The site on this DUF5659 domain-containing protein from Limosilactobacillus posed a mixed chemical problem. Its helices displayed aromatic and aliphatic side chains beside a cluster of positive charges, while a neighbouring strand offered backbone groups for hydrogen bonding. A nanobody had to accommodate all three.

Target sequence: MNTATLKALQNWLHGRGYILEQGDSQLILKYHGKERAVITSPDRYQVKDLDLDFNDWVEFNKCIRNIRHYLASND

Starting nanobody: EVQLLESGGGLVQPGGSLRLSCAASGFTSRYLFESWVRQAPGKGPEWVSGIYWKDGSIYYADSVKGRFTISRDNSKNTLYLQMNSLRAEDTAVYYCARDFRLKGGWMEEYRGQGTLVTVSS

This is the structural model for those sequences.
């Protein structure tokens, strides 16, 4: 994922209360300082909280799908 | 190995209906999400609908709410999207996605090749 795409994605996520951090070979998705996911590829990720209620699940899923989409697109 | 096969797409007039199917082979147990995602020409993907396995809660995007219905037939291991009152803006390639739960909270997504829906006079 190129730098401009990553920045645009980070801005979009920030508007939803999420922070996306780039690690060595993974992306870390955080919400209010708590890790919610670790993403290593478009089709492989680790969920840190499986007890989200419906509204939180909806927002989390929108975020995670958008991140994974951009990872799959030409990067 | 898990494989997904989408079907049911095609050309339909505005106001018409289609039912998309996503048959899966190899699924044996838990998945976190089952969903339909669409991508219209020149646009980013849109998460249309999904089922949260934890409690069966269902999400619909505002753009399709009241017109589309997601459902699952467990005996056939098949996910459906019933699309009614179709509009030109529903024209897109529709993908099913099923996120499979692995050890340690890891998830693996399986995604079909997509099925084209064209809504046009």

Residues are numbered sequentially along each chain, without an antibody scheme. All structures and outcomes were computed, and none was confirmed by experiment.

In the starting model, the binder's CDR3 ran along the target strand from D43 to V47, and its D99 and E109 paired with target R65 and R68. CDR1, CDR2 and framework W47 covered the helical face. Each candidate was made from the parent sequence, meaning the best design so far, and replaced it only if it ranked higher. Swaps always refer to the binder.

## Candidate 1: I58R and Y59H

The takeaway for I58R and Y59H in CDR2 was that predicted binding deteriorated. The tyrosine had rested against target V58 and K62, whereas the smaller histidine met target F54 instead. Position 58 went from grazing F54 to having no stable partner. Binder V37 gained target R65, but binder W47 lost target W57 and binder S57 lost target F54. Poorer coverage of the helix may explain the result.

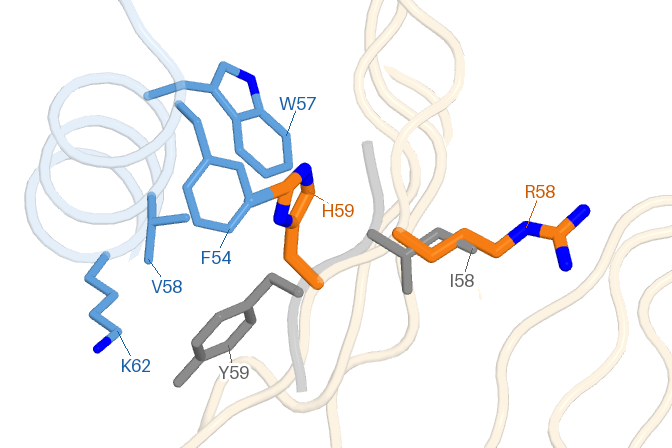
Y59H and I58R beside target F54, W57, V58 and K62, with old side chains gray, new ones orange and target residues blue. Dashes in these pictures mark polar contacts in a single prediction; only those that persist from model to model count as bonds in the text.

## Candidate 2: F33L, Y52E and G105N

The model suggested that F33L, Y52E and G105N, one in each CDR, severely hindered recognition. In the parent sequence, F33 and Y52 both leaned on target W57, Y52 hydrogen-bonded to the backbone of target L52, and G105 paired with the backbone of target V47. The candidate could not be placed reliably, so there were no new contacts to interpret.

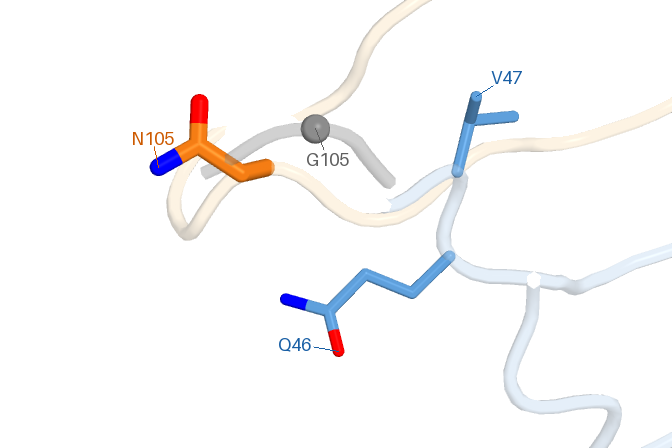
G105N laid onto the earlier design's pose, near target Q46 and V47.

## Candidate 3: Y52F and W106S

For Y52F with W106S, the model expected binding to rise, and both swaps were carried forward. Without its hydroxyl, the CDR2 ring lay against target D53, F54 and W57, while binder K54 took over the hydrogen bond to target L52. In CDR3, serine only brushed the strand that tryptophan had covered. The bond from binder G105 to target V47 disappeared, as did the salt bridge from binder D99 to target R65. Phenylalanine plausibly suited the aromatic patch, though this comparison could not separate the swaps.

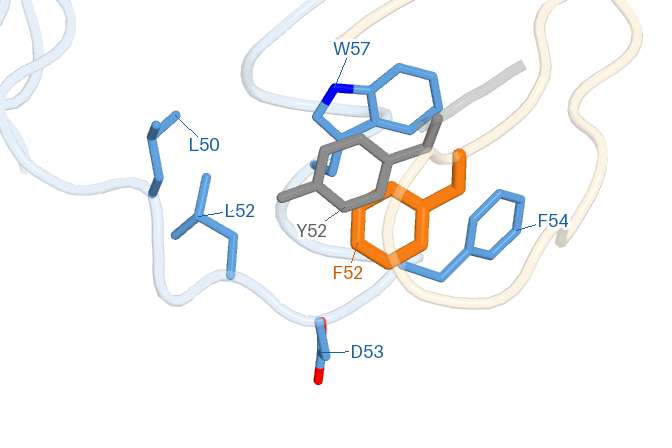
Y52F among target L50, L52, D53, F54 and W57.

## Candidate 4: S57W and E109S

Adding S57W and E109S was predicted to make binding much weaker. The first swap put a bulky ring where a small CDR2 serine had touched target F54. The second removed a CDR3 carboxylate that had bridged target R65 and R68. No dependable pose emerged to show which mattered.

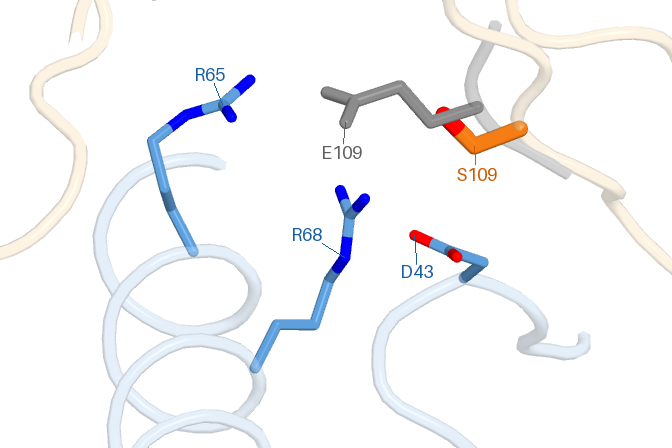
E109S near target D43, R65 and R68.

## Candidate 5: S57W

Evaluated alone, S57W gave far weaker computed binding than the parent sequence. The complex was again uncertain, leaving the structural cause unknown. In this background, replacing the serine beside target F54 with tryptophan was enough to do the damage.

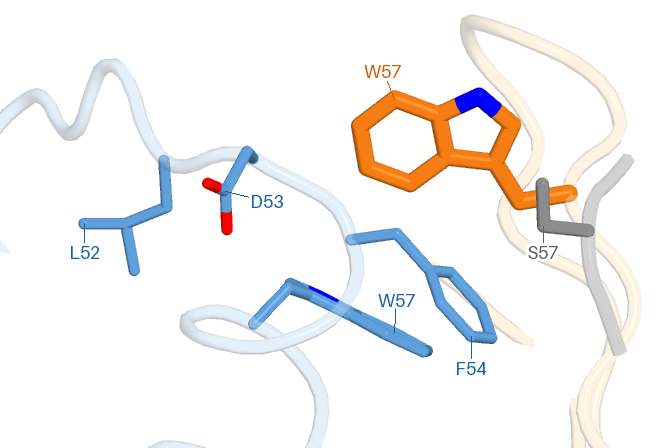
S57W beside target L52, D53, F54 and W57.

## Candidate 6: F52R, Y59F and E109Q

With F52R, Y59F and E109Q applied, predicted binding was sharply reduced. The swaps put a charge where phenylalanine had met the target's aromatic patch, removed a hydroxyl from the ring beside target V58 and K62, and neutralized a partner of target R65 and R68. Any of these could have contributed, and the model settled on no trustworthy arrangement.

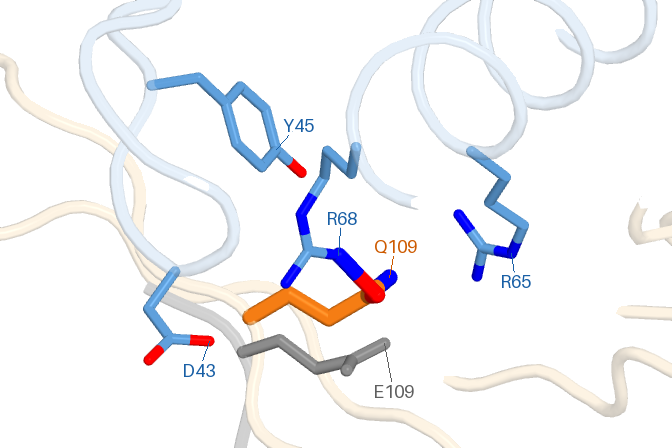
E109Q near target D43, Y45, R65 and R68.

## Candidate 7: S106W

The verdict on S106W was that modelled binding deteriorated, so serine stayed. Tryptophan again covered target T40, R44, Y45 and Q46, and hydrogen bonds returned from binder G105 to target V47 and from binder S35 to target R65. However, binder F52, M107 and E108 lost packing against target D53, V47 and R44, respectively. These opposing changes did not clearly explain the decline.

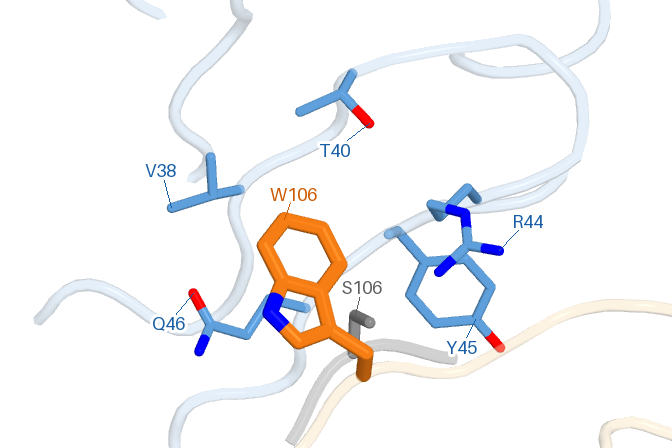
S106W beside target V38, T40, R44, Y45 and Q46.

## Candidate 8: F52Y and S57W

According to the model, F52Y with S57W greatly hindered recognition. Both CDR2 positions had touched target F54 in the parent sequence, but their new placement was unresolved. Restoring the hydroxyl at position 52 evidently did not rescue the tryptophan at 57.

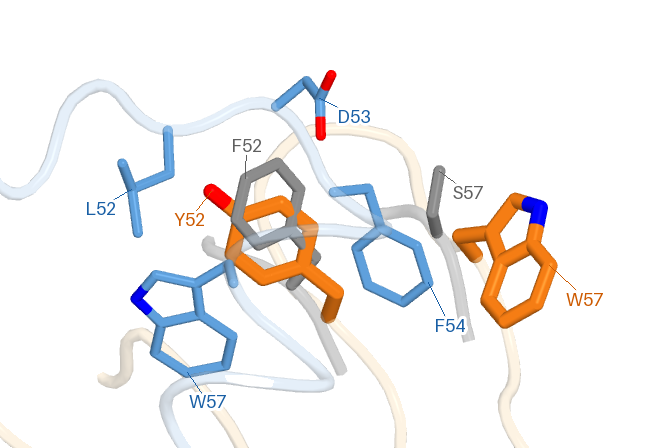
F52Y and S57W near target L52, D53, F54 and W57.

## Candidate 9: S57W, S106W and E109S

For S57W, S106W and E109S together, binding was expected to rise, and this became the parent sequence. Binder W57 now spread across target D53, F54 and W57. Binder W106 covered the strand, and G105 regained its bond to target V47. Binder S109 gave up glutamate's salt bridges but kept the backbone bond to target D43 and hydrogen-bonded to target R68.

Only S106W separated this candidate from candidate 4, so a swap that was unfavorable alone was strongly favorable here. One reading is that the two tryptophans, on helix and strand, supported a shared pose that the short side chain at 109 accommodated.

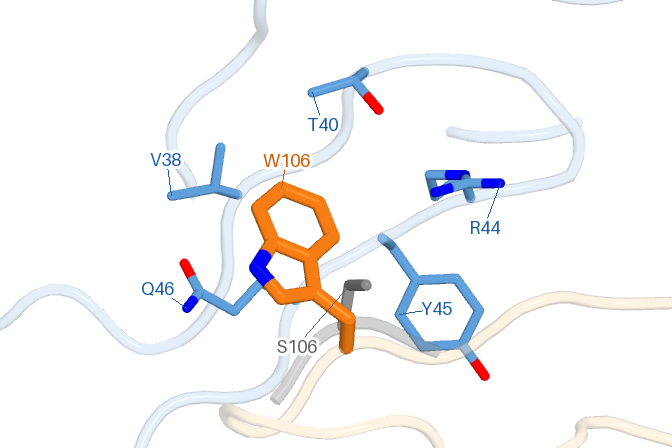
S106W against target V38, T40, R44, Y45 and Q46.

## Candidate 10: F100I

Adding F100I was predicted to make binding tighter, and the swap was kept. Neither residue at this CDR3 position made a persistent target contact, and the only change elsewhere was that binder F52 left target N61. The contacts did not explain the gain, although a β-branched residue might have influenced the loop's shape.

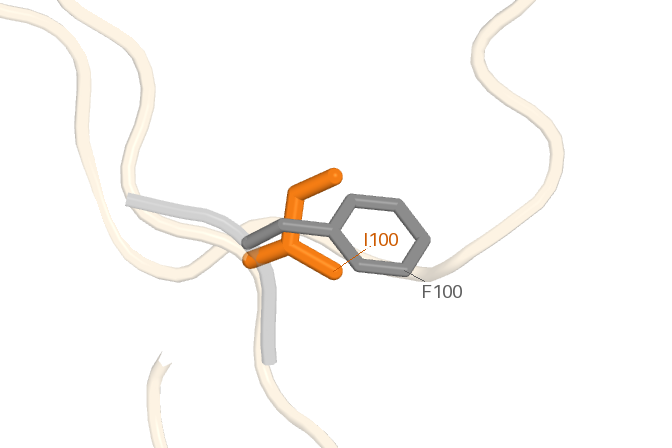
F100I, with no target residue close enough to be drawn.

## Candidate 11: L32E, I58E and S109T

Evaluated together, L32E, I58E and S109T gave much weaker modelled binding than the parent sequence. Position 32 in CDR1 still had no stable partner, and position 58 still grazed target F54. Threonine preserved serine's bonds and added packing on target R68, while binder W53 lost target W57. Such modest changes hardly accounted for the drop, which may have reflected the two added negative charges.

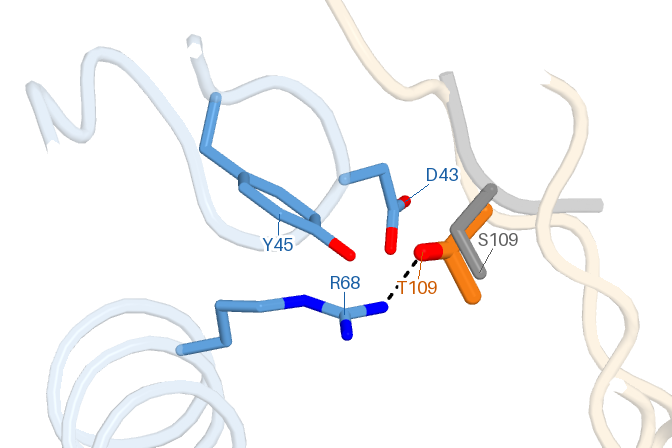
S109T beside target D43, Y45 and R68.

## Candidate 12: L32F, Y59D and G105W

With L32F, Y59D and G105W in place, expected binding was greatly reduced. Binder D59 formed a salt bridge with target K62, W105 reached target L50 while keeping its backbone bond, and F32 found no lasting contact. Meanwhile, binder W47, F52 and W53 lost target N61, V58 and W57, respectively. The new interactions may have been poor compensation for looser aromatic packing along the helix.

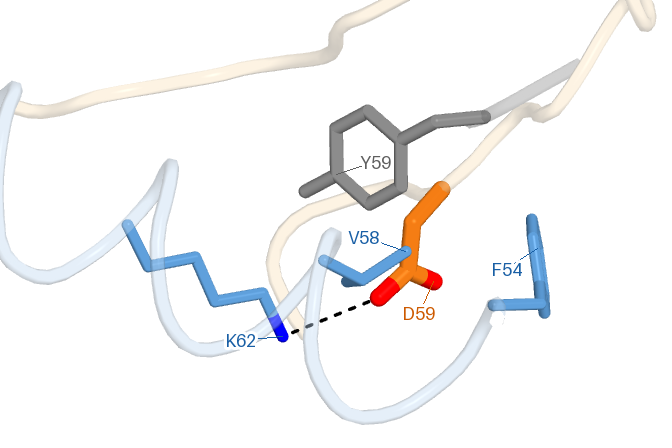
Y59D near target F54, V58 and K62.

## Candidate 13: Y59V and W106I

The upshot of Y59V and W106I was a steep deterioration in predicted binding. Smaller, branched side chains replaced the ring on target V58 and K62 and the ring on the target strand. Losing both broad surfaces was a plausible cause, but there was no credible pose in which to check it.

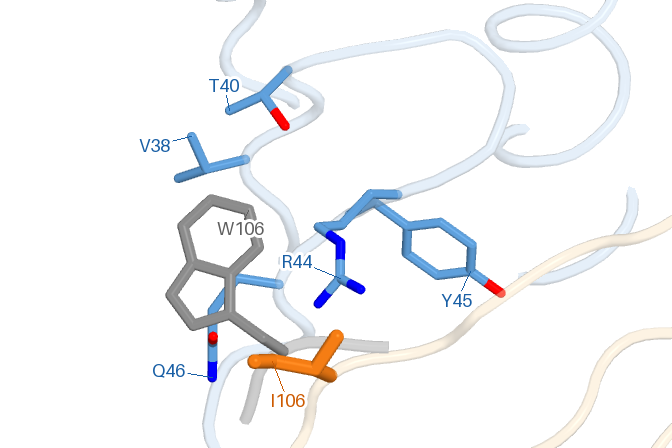
W106I beside target V38, T40, R44, Y45 and Q46.

## Candidate 14: W53V

The model indicated that W53V in CDR2 hindered recognition. Tryptophan had reached target W57, whereas valine made no sustained contact. Binder F52 also lost target F54 and V58, and binder F33 lost target N61, suggesting that the large ring helped position its neighbours.

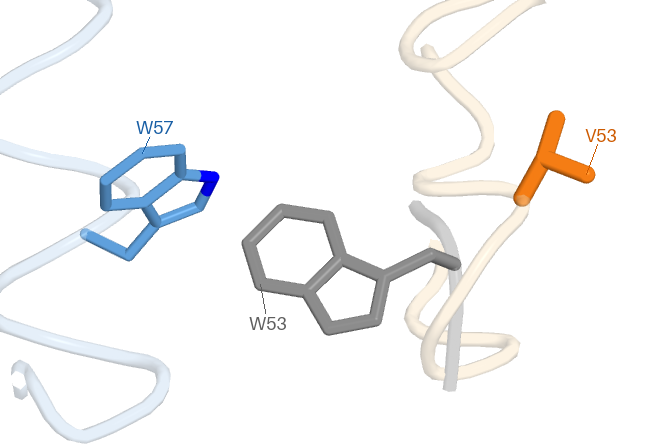
W53V near target W57.

## Candidate 15: F33D and R101Y

For F33D with R101Y, the model expected binding to rise, and both entered the parent sequence. In CDR1, aspartate gave up phenylalanine's contact with target N61 and only skimmed target W57. In CDR3, tyrosine settled against target L50, where arginine had lacked a regular partner. Binder K54 gained a backbone bond to target L52 and binder M107 reached target V47, although binder F52 and W53 lost target F54 and W57, respectively. The new hydrophobic contact may have helped, but neither swap was tested alone.

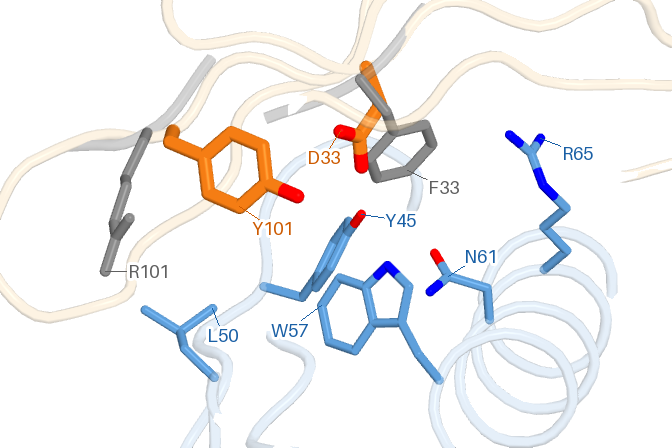
F33D and R101Y among target Y45, L50, W57, N61 and R65.

## Candidate 16: K54D and E108N

Adding K54D and E108N was predicted to make binding far weaker, and the parent sequence stood. The CDR2 lysine had donated hydrogen bonds to the backbone of target L50 and L52, which aspartate could not do. The CDR3 glutamate had formed a salt bridge with target R44, which neutral asparagine could not replace. Without a reliable pose, either loss remained a possible cause.

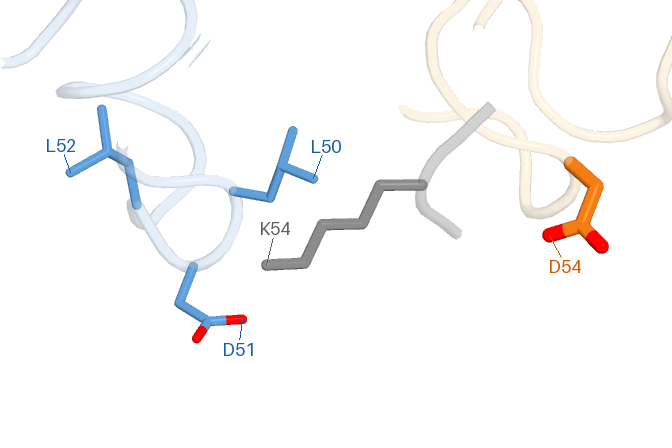
K54D laid onto the earlier design's pose, near target L50, D51 and L52.

## What the predictions favored

Candidate 15 ranked highest overall, far above the start, and carried F33D, Y52F, S57W, F100I, R101Y and E109S.

Its sequence: EVQLLESGGGLVQPGGSLRLSCAASGFTSRYLDESWVRQAPGKGPEWVSGIFWKDGWIYYADSVKGRFTISRDNSKNTLYLQMNSLRAEDTAVYYCARDIYLKGGWMESYRGQGTLVTVSS

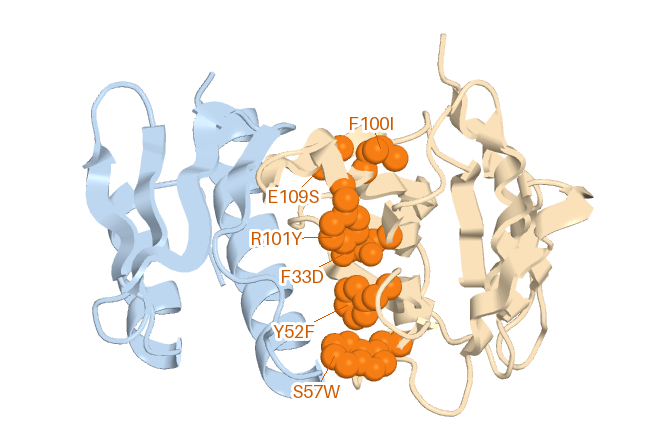
The whole final complex, with the target pale blue, the binder pale orange and side chains that differ from the start as orange spheres.

Along the target strand, the predictions favored backbone pairing through binder G105, M107 and S109, with W106 lying across the surface. On the helical face, they favored aromatic side chains at binder positions 47, 52, 57 and 59, apparently supported by a large ring at 53. Around these, binder D99 and E108 supplied acids for target R68 and R44, and binder S35 hydrogen-bonded to target R65. At the target loop, binder K54 donated hydrogen bonds to the backbone and Y101 covered target L50.

The predictions disfavored shrinking binder W53, as well as combinations that put a charge at 52, replaced Y59, or removed K54 and E108 together. They also argued against judging a swap outside its background: tryptophan at binder position 57 was favored only in the company of both W106 and S109.